The target is an RlpA-like double-psi beta-barrel domain-containing protein from Agaricomycetes: MHLLTTLISLSFAYGMTSASLVGDATFFNPALGACGQVNGDNDLIVALSLDQFGTGSNCGRSIVANFQGASVVATVVDKCVGCASSDIDLSPAAFSQLASTDLGRIHGVSWDFI

The starting binder is an antibody Fv: VH: QVQLQESGPGLVKPSETLSLTCTVSGFSDTSADVHWVRQAPGKGLEWLGVILPDGIPLYNTPFTSRLTISVDTSKNQFSLKLSSVTAADTAVYYCARTTFSGDAHWGQGTLVTVSS VL: EIVLTQSPDFQSVTPKEKVTITCRASQSVVSVLHWYQQKPDQSPKLLIKHATWLVSGIPSRFSGSGSGTDFTLTINSLEAEDAATYYCQQLYQVPLTFGQGTKLEIK

Predicted complex (target, then binder):
């Protein structure tokens, strides 16, 4: 996989940008999550893959997700066991900011921590 | 009807590991968390931890180094192990199942005495 | 950690009177709070779920109110069988915590 060819090592202080992650977005009905707090369908929250959740170090951080001109900010509250590395699992409220929940799963969602 | 039953030794020696099993029967189709709670004689209720439906355990802070909560899904059995026990760990131990709708079902409890 | 403080710790009451028990949380638990009754040598029994919802099979003299940080359990017209210790529990945030308990006795 050939993503980036830029030489970062010597110019790390000037103009470096992190690449957004790209994956699918789904939604779920929140409850008590792996960050130890209860959330509901109307909270703007996200569950991350095992890779992105880690040991919980990202609990309480926000992400921004973008899809076809729409965007949403969501707080990390849970682990998604079934997610691929760059997939995100959103509350219904957060998902609906990007697309109709009738779609169930959308592809090509870009996101990043903020 | 959902029923929970705790089982295990009633007497444990100091410095050893307390080991309990909670068997859940009368299945429900709702998602549920299984908690462990204890109550020292004459005292209030103390939450120990929970295991989430996906198998992730969360522990009360004082117990993170001594407590292990796990599940054997093939037997529908939940386990508690508490290492390095002292007399302060003498209590009635309960398992309890809570659902998304807020319902809660408690076992009858089992007394564990830590004594020489 | 969310601390739940119940008031009073103890109350001796006459049958048929109204009893009010309060539970104050150190920070908001929204409405994710349960009320339990515990009689000697028994496991806790759920009375009220999510602050205000009476559990099926619990007598209608029991009710719950409040949200956020201030919650109340009310027993309208106390019966002798209501002598017990009552606990609130927040299930909003780990560690889940209980109030210290309120013991009701009959005069």

The site consists mostly of target loops, spanning Asn29 to Asp43 and including Lys79 and Val81. Antibody residues are marked heavy or light and numbered sequentially along each chain. All structures and binding effects here are computed, and would take experiments to confirm.

The first candidate is light V30R, replacing a CDR-L1 valine with no stable target contact. For this variant, the interface is predicted to bind better. The arginine forms a salt bridge with target Asp43, probably helping by reaching a charge that valine cannot use. It becomes the running best.

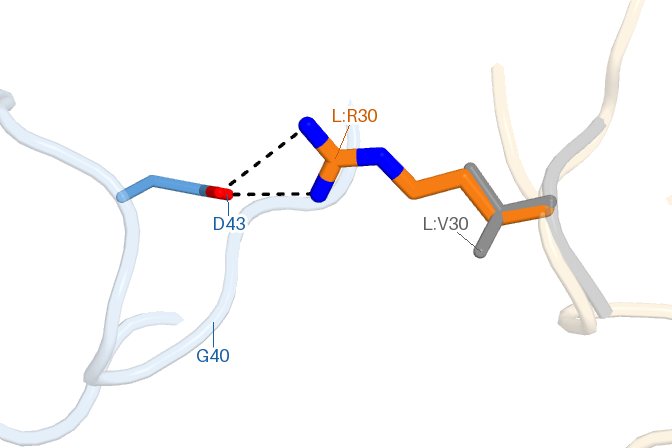
Light V30R near target Gly40 and Asp43, with the old side chain gray, the new one orange and target residues blue. These views use one predicted model apiece and draw its polar contacts as dashes; the description keeps to bonds found in a majority of the models.

Heavy L52R + light V32E changes a CDR-H2 leucine resting on target Leu32 and Gly33, and a valine grazing target Val38. The predicted call: about the same. The arginine trades target Leu32 for a salt bridge with Asp78, the glutamate packs against Val38, and neighbouring contacts shift. Gains and losses may cancel, and neither edit is kept.

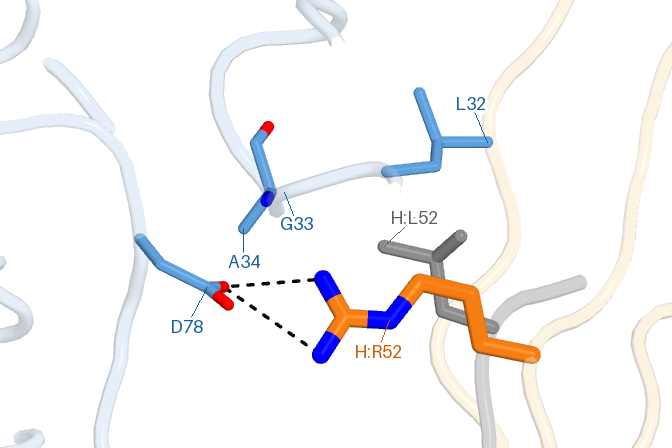
Heavy L52R with target Leu32, Gly33, Ala34 and Asp78.

Next comes heavy F100R + light Q93R. The CDR-H3 phenylalanine initially touches target Ala31 but has no lasting contact in the running best; the glutamine hydrogen-bonds to target Gln37. The pair is predicted to be a far better binder. Heavy Arg100 lies against target Asn29 and Ala31 and hydrogen-bonds to the Pro30 backbone, while light Arg93 keeps the Gln37 bond. The added contacts may help, though the two edits' shares are unknown. Both carry forward.

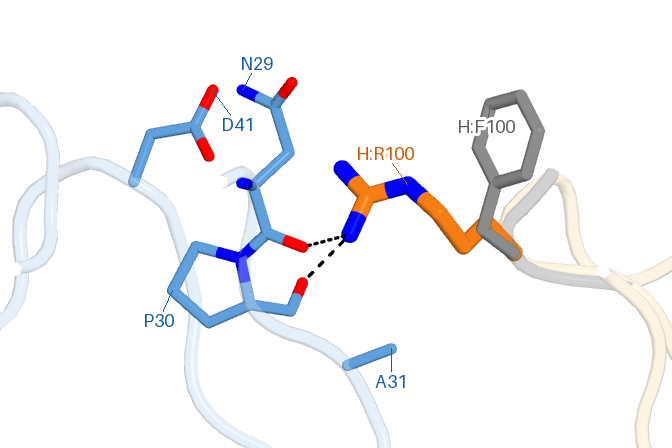
Heavy F100R with target Asn29, Pro30, Ala31 and Asp41.

Consider heavy R100A, which takes that arginine away from target Asn29, Pro30 and Ala31. Modelled binding worsens. Alanine only brushes Ala31, and its methyl group presumably offers little to the loop's polar backbone. Arginine stays.

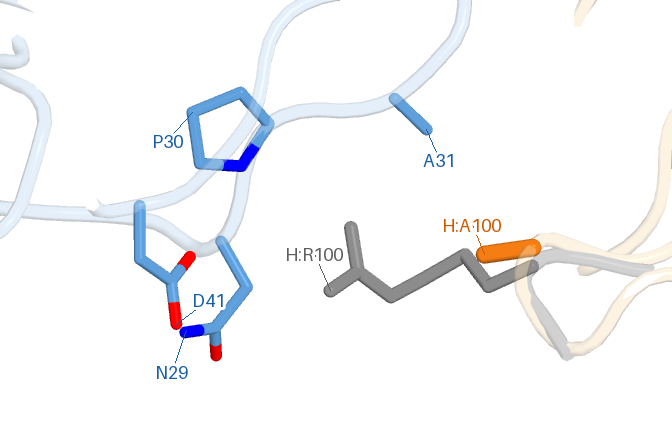
Heavy R100A with target Asn29, Pro30, Ala31 and Asp41.

Light Y92F removes the hydroxyl from a CDR-L3 tyrosine that lies against target Gln37 and Val38 and shares a backbone hydrogen bond with Val38. Under this variant, the interaction is expected to be essentially unaffected. Phenylalanine retains the Gln37 packing and the backbone bond, suggesting the hydroxyl is dispensable. The running best keeps tyrosine.

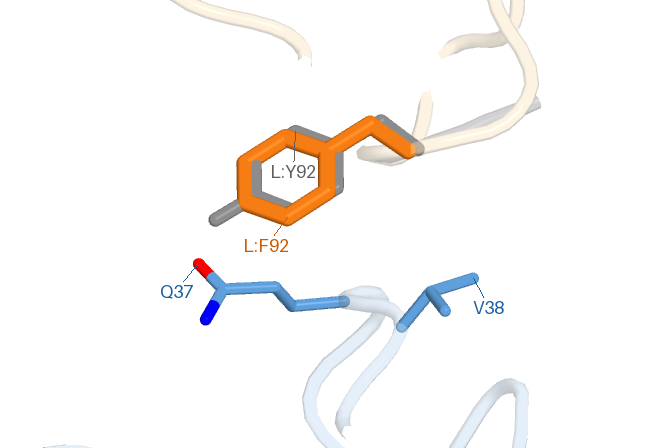
Light Y92F with target Gln37 and Val38.

Heavy L52M + L58W changes two CDR-H2 leucines, the first touching target Leu32 and Gly33, the second Ala34. For this variant, predicted binding is far worse. No reliable bound arrangement emerges, so contacts cannot explain the result or single out either edit. Both are dropped.

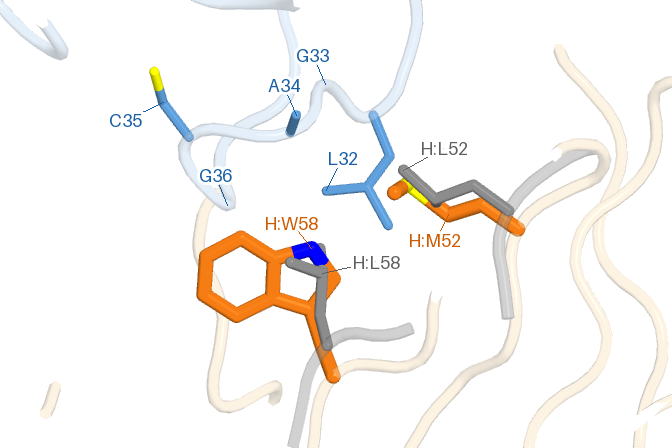
Heavy L52M + L58W with the target stretch from Leu32 to Gly36.

Heavy L58S changes only the leucine beside target Ala34. The computed call: far worse. Again the antibody cannot be placed with confidence. A small polar serine may remove hydrophobic support for the target loop or for CDR-H2 itself. Leucine remains.

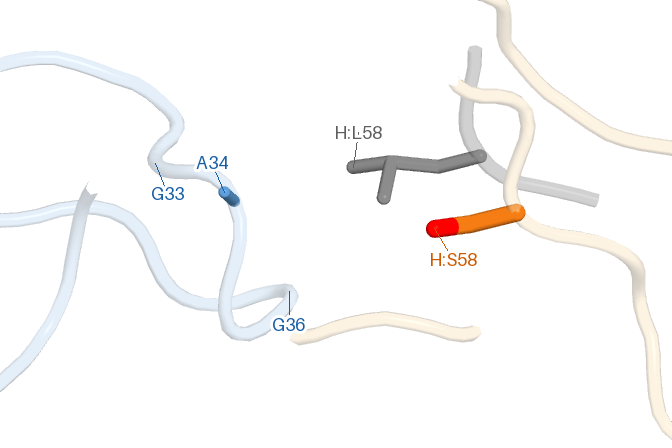
Heavy L58S with target Gly33, Ala34 and Gly36.

Light L91I + Y92K alters a leucine that skims target Val38 and the tyrosine covering Gln37 and Val38. The prediction marks this as a far worse binder. Isoleucine still only skims Val38, while lysine hydrogen-bonds to its backbone but lacks the ring's packing. Since phenylalanine is tolerated, losing the ring is a plausible cause, although the isoleucine may contribute. Neither edit is retained.

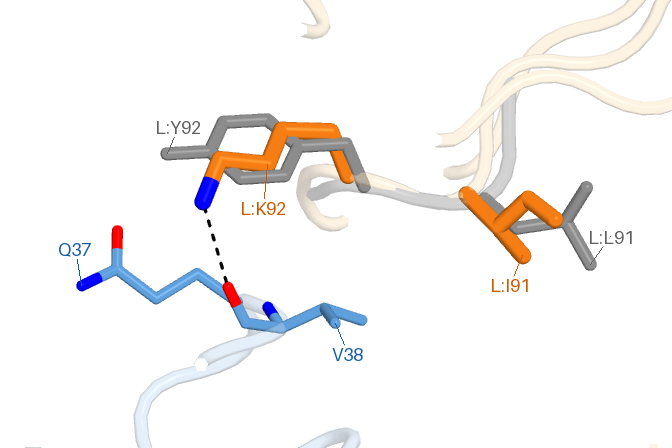
Light L91I + Y92K with target Gln37 and Val38.

Consider heavy I56Y, at a CDR-H2 isoleucine that meets target Ala34 and Lys79. Predicted binding improves. Tyrosine has the same partners, so the gain may come from fit: a flat ring can cover more of an alanine and of a lysine's hydrocarbon stem. The edit joins the running best.

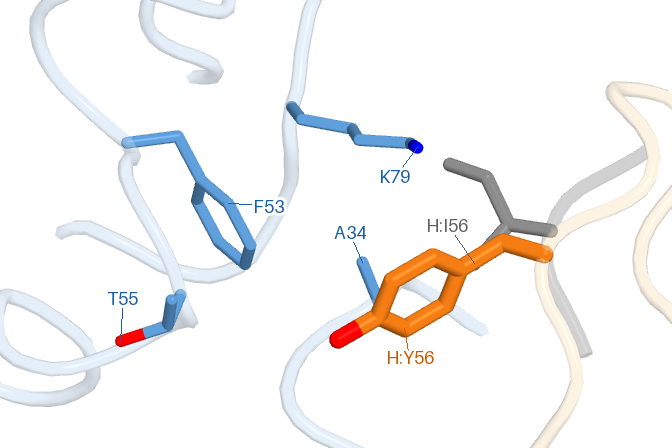
Heavy I56Y with target Ala34, Phe53, Thr55 and Lys79.

Heavy L52T shortens the leucine that now spans target Leu32, Gly33 and Ala34. Under this variant, the interaction is expected to be strongly disfavoured. Threonine scarcely reaches Leu32, and a new contact there from heavy Val50 apparently cannot compensate. The position seems to need a longer side chain, and leucine stays.

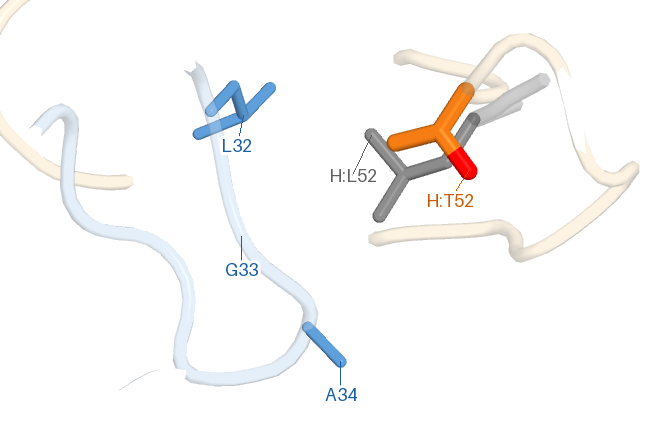
Heavy L52T with target Leu32, Gly33 and Ala34.

Light R30S + V94A replaces the arginine paired with target Asp43 and a valine that contacts target Gly36 through packing and a backbone hydrogen bond. For this variant, the modelled interface binds worse. Alanine preserves both Gly36 contacts, but serine loses the salt bridge. Among other shifts, heavy Arg100 loses its bond to target Pro30 and a salt bridge it now makes with Asp41 in the running best. Lost charge pairing is a likely cause, though neither edit is tested alone. Both are discarded.

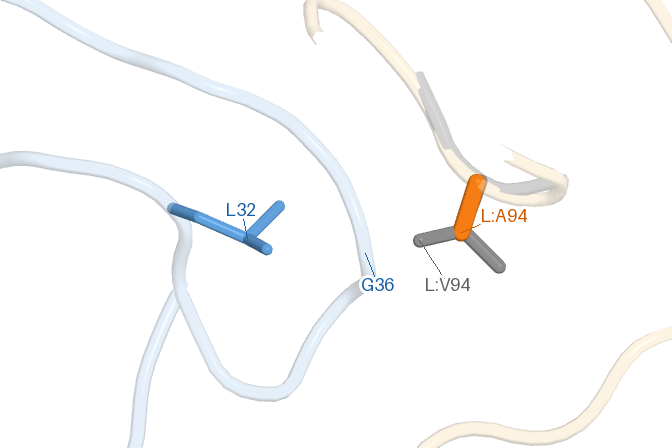
Light V94A with target Leu32 and Gly36.

Heavy R100Y swaps out the arginine contacting target Pro30, Ala31 and Asp41. The predicted call: worse. Tyrosine rests on Ala31 but makes neither polar contact, suggesting that a bulky neutral ring suits this spot poorly. The running best is unchanged.

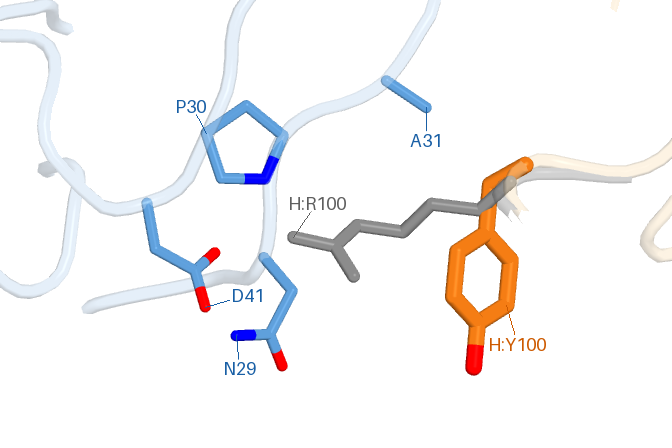
Heavy R100Y with target Asn29, Pro30, Ala31 and Asp41.

Heavy L52W + light R93L changes the leucine over target Leu32 to Ala34 and the arginine hydrogen-bonded to target Gln37. This candidate is computed to be a far worse binder. Tryptophan keeps the same partners, light Leu93 touches Gln37 without a hydrogen bond, and heavy Arg100 loses its links to target Pro30 and Asp41. Added bulk may shift the interface, the missing Gln37 bond may matter, or both. The pair is set aside.

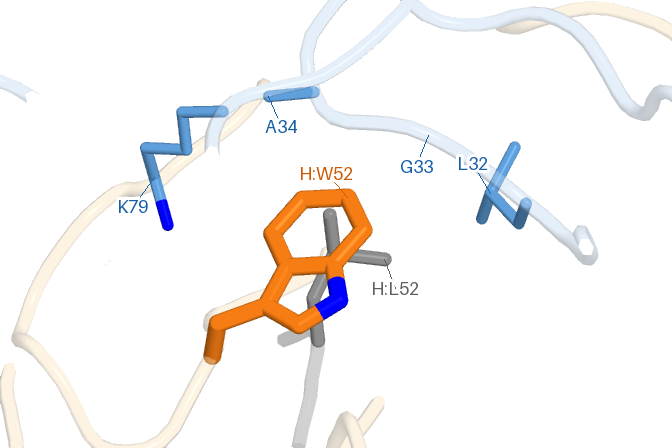
Heavy L52W with target Leu32, Gly33, Ala34 and Lys79.

Heavy V34N + light W53T edits residues in CDR-H1 and CDR-L2, neither in regular contact with the target. Together they improve predicted binding. The new residues also lack stable contacts, but heavy Asp33 now settles against target Leu32. The effect may be indirect, through loop shape, and cannot be assigned to either edit. Both enter the running best.

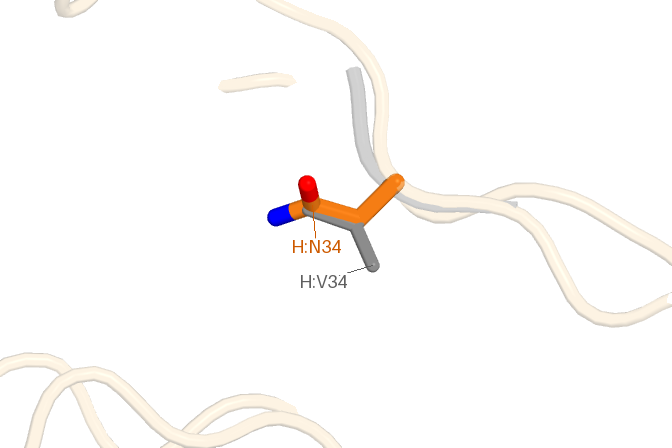
Heavy V34N, with no target residue near enough to draw.

Heavy R100S replaces the arginine that bonds to the target's Pro30 backbone and pairs with Asp41. Under this variant, the interaction is expected to be about the same. Serine merely grazes target Ala31, so the contacts do not explain why it is tolerated when alanine and tyrosine are not. Its small polar side chain or the changed background may matter. Arginine is retained.

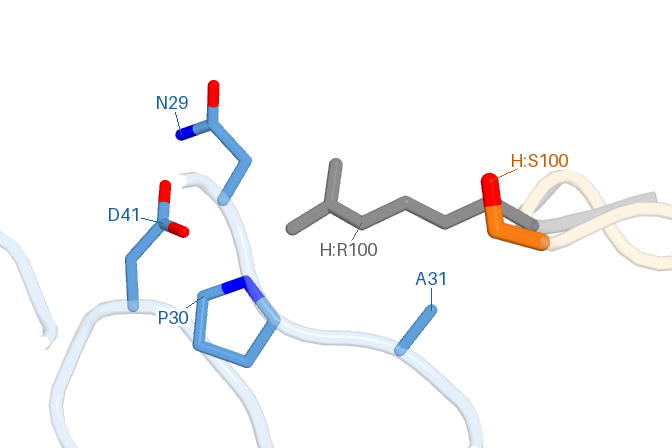
Heavy R100S with target Asn29, Pro30, Ala31 and Asp41.

The best design overall carries heavy V34N + I56Y + F100R and light V30R + W53T + Q93R. Its interface is confidently modelled, and it is predicted to bind far better than the start: VH: QVQLQESGPGLVKPSETLSLTCTVSGFSDTSADNHWVRQAPGKGLEWLGVILPDGYPLYNTPFTSRLTISVDTSKNQFSLKLSSVTAADTAVYYCARTTRSGDAHWGQGTLVTVSS VL: EIVLTQSPDFQSVTPKEKVTITCRASQSVRSVLHWYQQKPDQSPKLLIKHATTLVSGIPSRFSGSGSGTDFTLTINSLEAEDAATYYCQQLYRVPLTFGQGTKLEIK

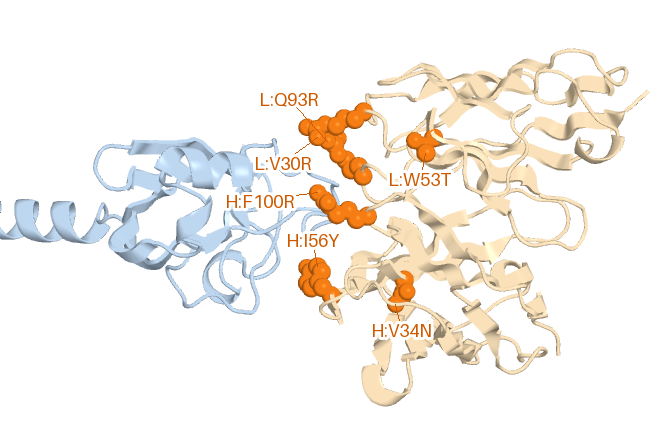
The final complex, with the target pale blue, the binder pale orange and side chains that differ from the start as orange spheres.

Against this target, the predictions favour close loop packing flanked by charge pairs. Arginine suits light 30, opposite target Asp43, and heavy 100, beside target Pro30 and Asp41, although serine does about as well there in the final background. In heavy CDR-H2, they favour leucines at 52 and 58 and tyrosine at 56, around target Leu32 to Ala34, while heavy Asp54 pairs with target Lys79. In light CDR-L3, they point to an aromatic ring at 92 and, less certainly, a hydrogen-bonding side chain at 93, with backbone bonds from 92 and 94 to target Val38 and Gly36.

The predictions argue against threonine at heavy 52, serine at heavy 58, and alanine or tyrosine at heavy 100. Tryptophan at heavy 52 or 58 and lysine at light 92 also deserve caution, though that evidence comes only from paired edits.